The surface of this GAF domain-containing protein from an unclassified Variovorax posed a mixed chemical problem. Aromatic and aliphatic side chains, which water solvates poorly, lay close to acids and arginines, which water solvates well. A nanobody docking there had to cover the first kind without stranding the second. All structures and outcomes described here were computed, and none was measured.

The target sequence: MKRGSEMPAFDHVEWSERIAAVTAEAYGVDGISAIERSIGGLLRIVREQIDLEVVFVGEFAFGRRIFRHVAARDDDAIIEVGQSHEIDKTICQRIVDGRMPNVMESVARVRMQYGLPPEYGVLGAHIGVPVRFADGGLYGVLCGFSLEARDHLGDRDVKRMEMAANAAARLIAQARGLDVDQAAEALN

The starting nanobody: QVQLQESGGGLVQAGGSLRLSCAASGSDFRRLHMGWYRQAPGKEREFVAGIDTLGRTVYADSVKGRFTISRDNAKNTVYLQMNSLKPEDTAVYYCAVFDTYYSSGVSSYSVENFYWGQGTQVTVSS

Positions are counted sequentially along each chain, without an antibody numbering scheme. Every replacement was made in the binder, and each trial was compared with the working design, the best found up to that point.

Trial 1 combined H to Y at position 33 in CDR1 with S to G at position 104 in CDR3. The histidine had rested against the target's F62, and the serine's backbone had hydrogen-bonded to the target's R132. The pair was predicted to bind more tightly and became the working design. Y33 lay against the target's E59, A61 and F62 and hydrogen-bonded to E59, while G104 only grazed the surface. A larger ring with a hydroxyl plausibly suited this mixed patch, though the trial could not separate the two replacements.

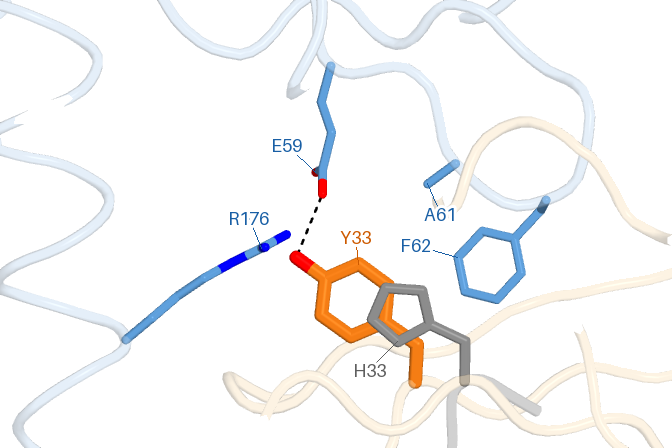
H to Y at position 33, with the old side chain gray, the new one orange, and the target's E59, A61, F62 and R176 blue. Each close-up shows one of several predicted models, with close polar atoms joined by dashes; only those that persist from model to model count as bonds in the text.

Trial 2 made S to R at position 27, a CDR1 site with no lasting target contact. Predicted binding was essentially unchanged, and the serine stayed. The binder shifted, but the arginine found no steady partner either.

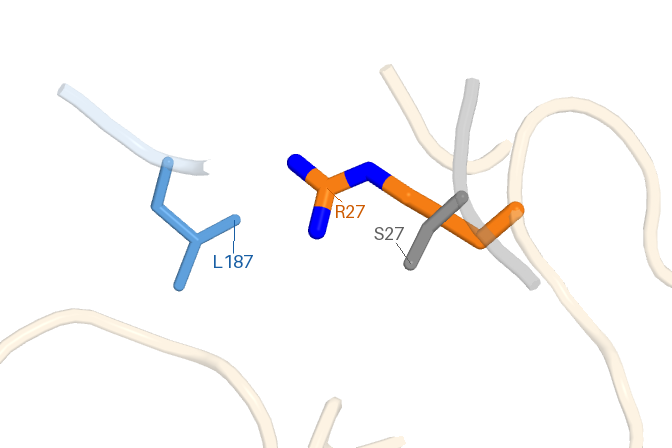
S to R at position 27, with the target's L187.

In trial 3 the replacement was M to A at position 34, where the methionine had only brushed the target's F62. This was computed to be favorable and was carried forward. Alanine brushed F62 just as lightly, and the binder's R30 settled against the target's A183. These contacts did not clearly explain the gain.

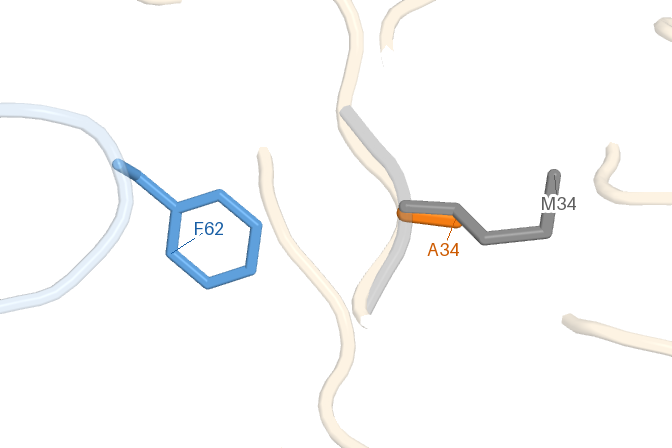
M to A at position 34, with the target's F62.

Trial 4 tested D to N at position 52 in CDR2. The aspartate had formed a salt bridge with the target's R68 while sitting near the like charge of E59. The variant was predicted to bind more weakly and was dropped. Asparagine hydrogen-bonded to E59, but the bridge disappeared, the binder moved, and its R56 came away from R68. Relieving the repulsion apparently did not repay those losses.

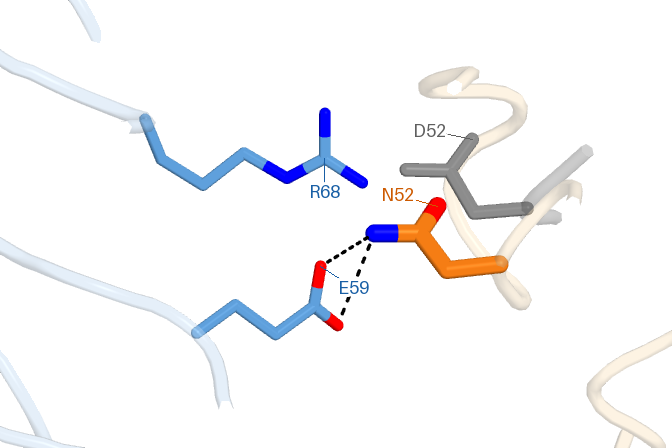
D to N at position 52, with the target's E59 and R68.

Trial 5 brought together D to V at position 28, A to M at position 34, R to E at position 56 and F to L at position 114. D28 had no steady contact, A34 grazed the target's F62, and F114 leaned on it. R56 bridged to the target's E36 and lay against R68. The set was predicted to be severely damaging and was discarded. V28 and M34 added no contacts, and L114 lost hold of F62. In a shifted pose, E56 faced the like charge of E36 and paired with R68, which lost its bridge to the binder's D52. Either the lost ring or the rearranged charges could have contributed.

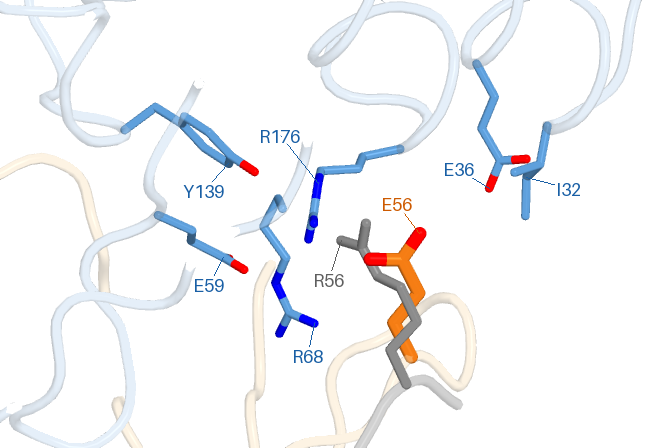
R to E at position 56, with target residues including E36, E59 and R68.

Trial 6 paired R to K at position 56, the residue touching the target's E36 and R68, with S to K at position 107, which skimmed the target's L138. The pair was predicted to be tolerated, without a gain, and was not kept. K56 preserved the E36 bridge, and K107 remained peripheral. The binder shifted and lost the bridge from D52 to R68, perhaps offset by its L54 and Y101 finding new packing.

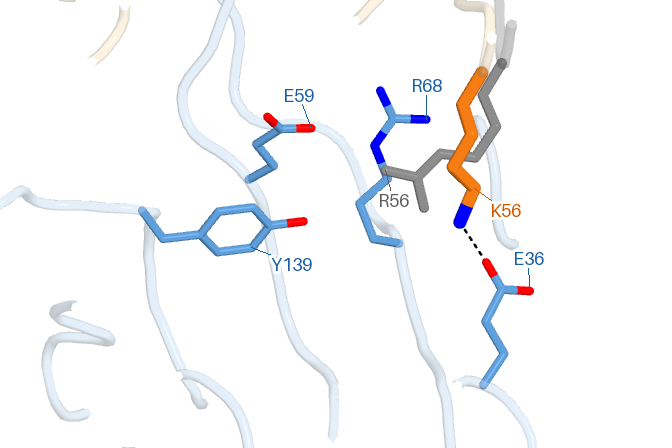
R to K at position 56, with the target's E36, E59, R68 and Y139.

Trial 7 introduced V to E at position 111, where the CDR3 valine had no steady partner. The variant was predicted to bind about as well, so the working design stood. Glutamate also stayed clear of the target, probably leaving its charge in water.

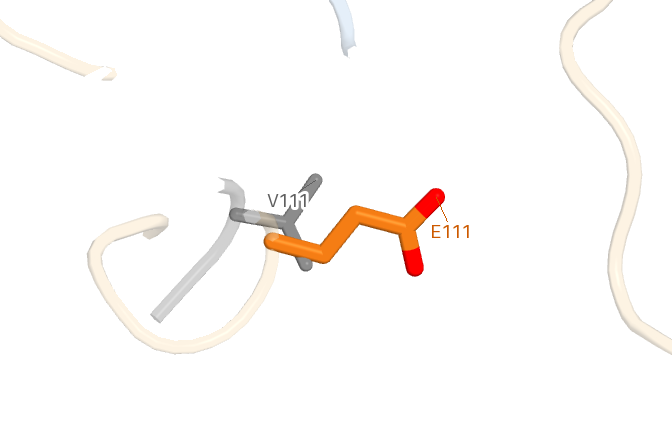
V to E at position 111, with no target residue close enough to draw.

Trial 8 made Y to K at position 33. In the working design, this tyrosine covered the target's E59, A61 and F62 and hydrogen-bonded to E59 and R176. Lysine was predicted to bind far worse and was rejected. It formed a salt bridge with E59 and still touched F62, but it gave up A61 and put positive charge beside R176. A flexible cation seemed a poor substitute for a broad ring between opposite charges.

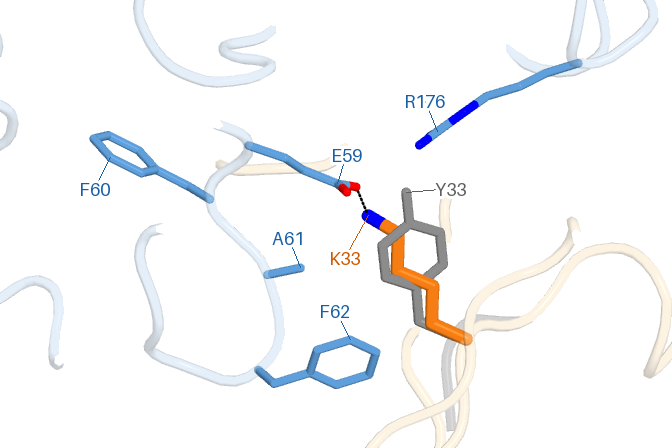
Y to K at position 33, with the target's E59, F60, A61, F62 and R176.

Trial 9 combined D to N at position 28 and S to N at position 108, neither previously in steady contact. The computed effect was neutral, and neither was retained. N28 remained free, while N108 touched the target's F60 and hydrogen-bonded to its backbone. That bond may merely have replaced one to water.

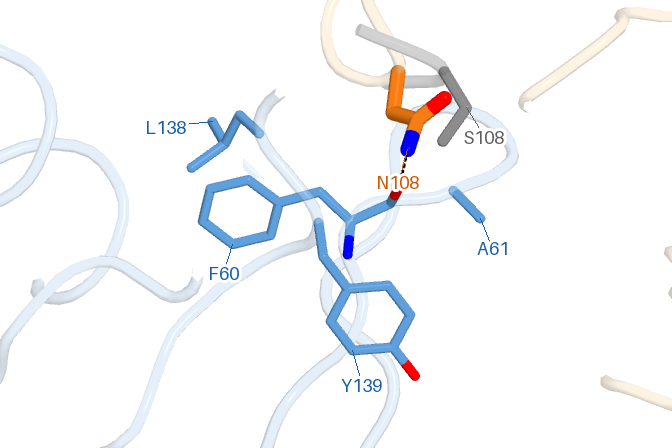
S to N at position 108, with the target's F60, A61, L138 and Y139.

For trial 10, the replacement was S to T at position 103, then without a steady contact. Predicted binding hardly moved, and serine remained. Threonine only skirted the target's D135 and V180, probably burying too little to matter.

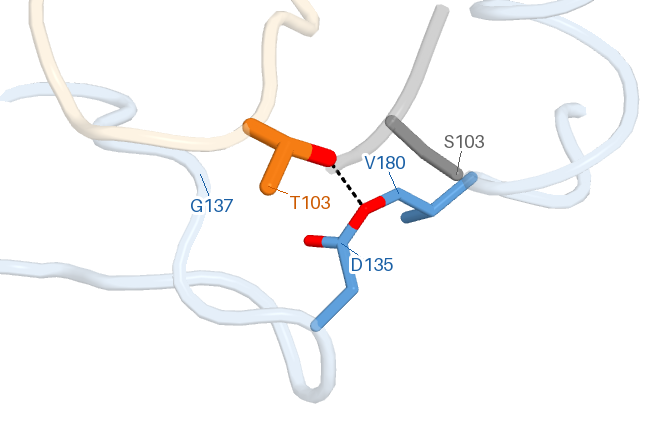
S to T at position 103, with the old binder laid onto the new pose and the target's D135, G137 and V180.

Trial 11 joined Y to H at position 33, A to V at position 34, S to G at position 103 and G to S at position 104. Y33 had spanned the target's E59, A61, F62 and R176, A34 had grazed F62, and the other two had no steady partners. The combination was computed to be unfavorable and was set aside. H33 retained only F62, V34 and G103 made glancing contacts, and S104 hydrogen-bonded to the target's D135. The smaller footprint at position 33 was a plausible cause.

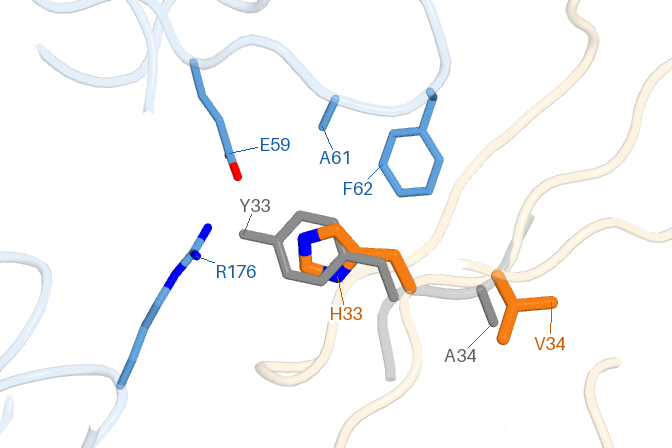
Y to H at position 33 and A to V at position 34, with the target's E59, A61, F62 and R176.

Trial 12 made Y to H at position 33 alone, replacing the same ring and its bonds to the target's E59 and R176. The variant was predicted to bind more weakly, so tyrosine stayed. Histidine again reached only F62, and a restored bridge from the binder's R56 to the target's E59 did not compensate. This isolated the tyrosine's value, which probably came from combining broad packing with polar reach.

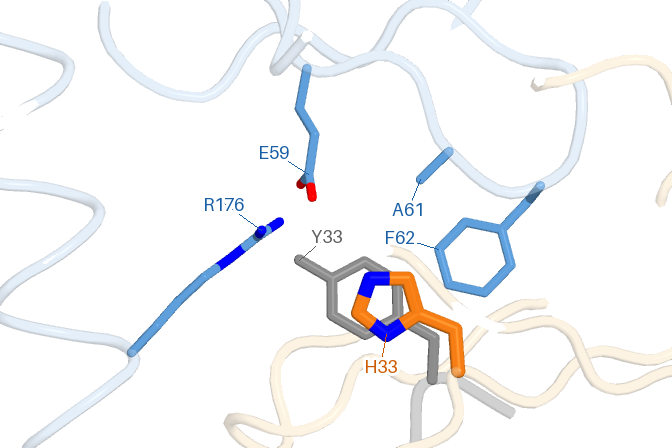
Y to H at position 33, with the target's E59, A61, F62 and R176.

Trial 13 comprised Y to P at position 33, L to D at position 54, G to T at position 105 and S to N at position 108. Y33 had covered the patch around the target's F62, L54 had rested on D179, G105 had skimmed G136 and G137, and S108 had been free. The result was predicted to bind worse and was not adopted. P33, D54 and T105 made only faint contacts, N108 made no steady one, and the shifted binder lost its bridge from D52 to the target's R68. Lost packing was a likely factor, though no single replacement could be blamed.

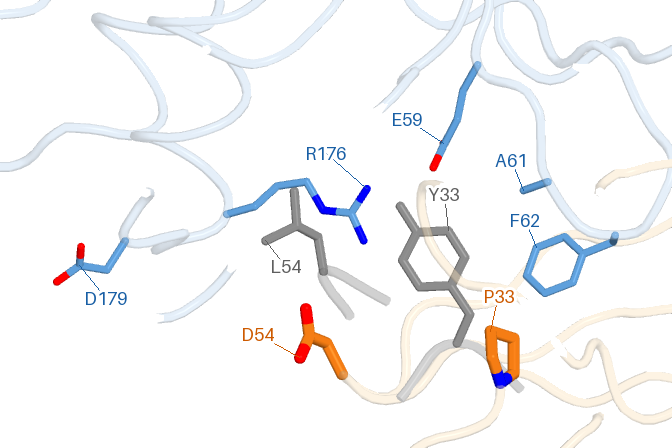
Y to P at position 33 and L to D at position 54, with the target's E59, A61, F62, R176 and D179.

Trial 14 coupled D to N at position 52, the partner of the target's R68, with S to A at position 108, which had no steady contact. This was computed to be strongly unfavorable, and both were dropped. As in trial 4, N52 bonded to the target's E59, while the bridge to R68 and the packing of the binder's R56 against it vanished. A108 stayed free, so the contacts did not explain the larger penalty.

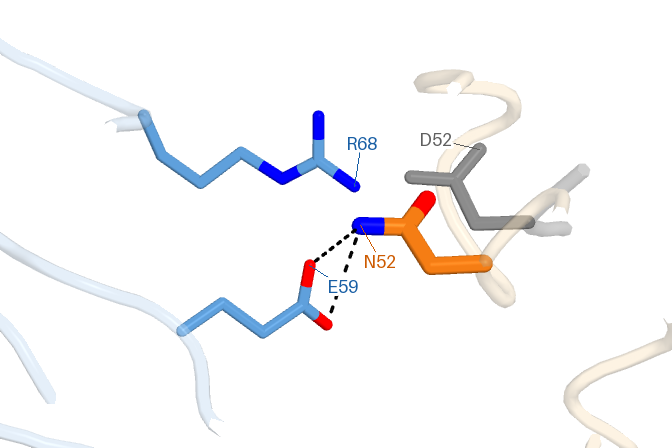
D to N at position 52, with the target's E59 and R68.

Trial 15 changed CDR3 with T to P at position 100, Y to R at position 101, S to F at position 107 and F to Y at position 114. T100 had been free, while Y101 touched the target's V180, S107 grazed L138 and F114 lay against F62. The set was predicted to be advantageous and became the working design. P100 and R101 both lay against the target's R176, with P100 also bonding to it through the backbone. Y114 kept the ring contact with F62 and added a hydrogen bond to its backbone, while F107 found no steady partner. The new bonds and a proline-stiffened loop may have helped, but credit belonged to the group.

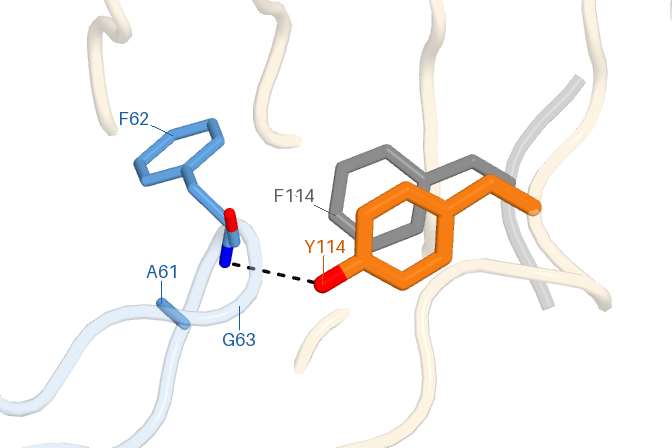
F to Y at position 114, with the target's A61, F62 and G63.

Trial 16 tried T to F at position 53, where the CDR2 threonine hydrogen-bonded to the target's D179. It was predicted to be tolerated but no better, and threonine was retained. Phenylalanine lay against the target's R176 and V180, apparently trading a polar contact for packing of similar worth.

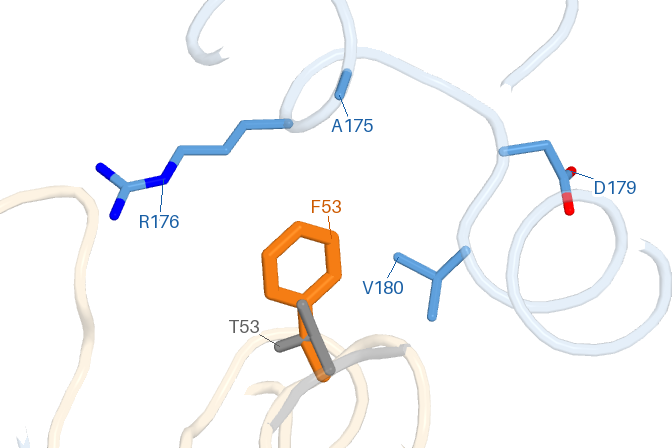
T to F at position 53, with the target's A175, R176, D179 and V180.

Trial 17 combined I to M at position 51, which brushed the target's F62, with F to L at position 98, whose CDR3 ring pressed on A61 and F62. Weaker binding was predicted, and the working design stood. M51 still only brushed F62, while L98 had no steady contact. Losing the ring was the likelier cause, although it was not tested alone.

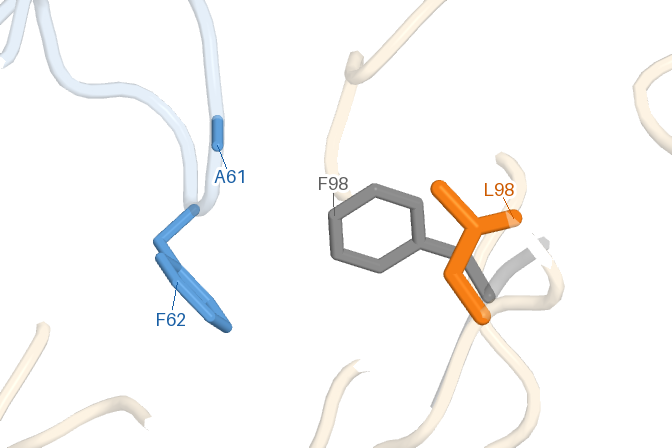
F to L at position 98, with the target's A61 and F62.

Trial 18 made Y to H at position 109. This CDR3 tyrosine lay against the target's F60, I87, Q93 and L138 and hydrogen-bonded to D97. Predicted binding was about the same, and tyrosine was kept. Histidine held F60 and I87 and reached A61, while the backbone of the binder's F107 bonded to the target's Q93. A smaller ring seemed sufficient here.

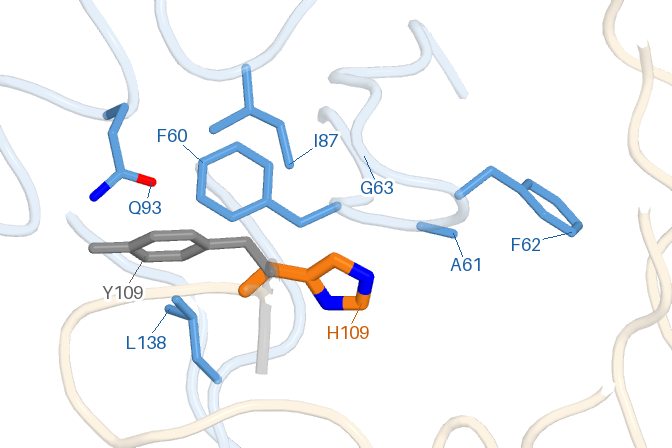
Y to H at position 109, with target residues including F60, A61, I87, Q93 and L138.

The best design was therefore the one from trial 15, which carried the replacements of trials 1, 3 and 15. It was predicted to bind far more tightly than the starting nanobody, with a confidently modelled interface.

Its sequence: QVQLQESGGGLVQAGGSLRLSCAASGSDFRRLYAGWYRQAPGKEREFVAGIDTLGRTVYADSVKGRFTISRDNAKNTVYLQMNSLKPEDTAVYYCAVFDPRYSGGVFSYSVENYYWGQGTQVTVSS

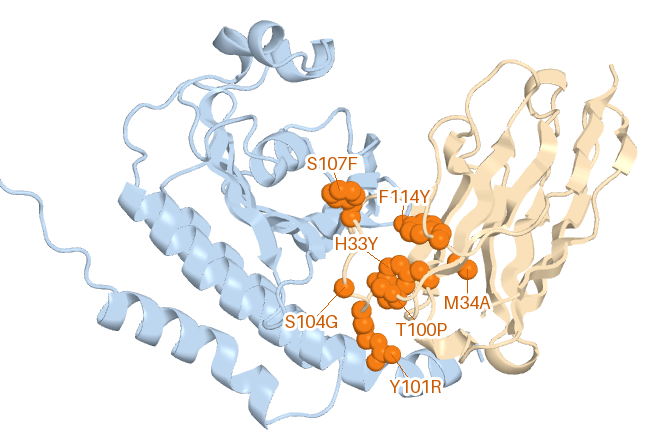
The whole final complex, with the target pale blue, the binder pale orange, and side chains that differ from the start as orange spheres.

Taken together, the predictions favored surrounding the target's F62 with aromatic side chains, supplied by the binder's Y33, F98 and Y114 and framework residues Y37 and F47. Position 33 had the clearest requirement, a tyrosine able to pack and also hydrogen-bond to the target's E59. The predictions also favored aspartate at binder position 52, opposite the target's R68, and alanine over methionine at position 34. The binder's P100 and R101 against the target's R176 were supported only as part of a group. There was more latitude at binder position 109, where either tested ring served, and at position 53, which accepted polar or aromatic contact.

The replacements to avoid, by these predictions, were histidine or lysine at position 33 and asparagine at position 52. Proline at 33, glutamate at 56 and leucine at 98 or 114 were also suspect, though each appeared only in combination. Replacements at sites with little target contact usually brought no predicted gain.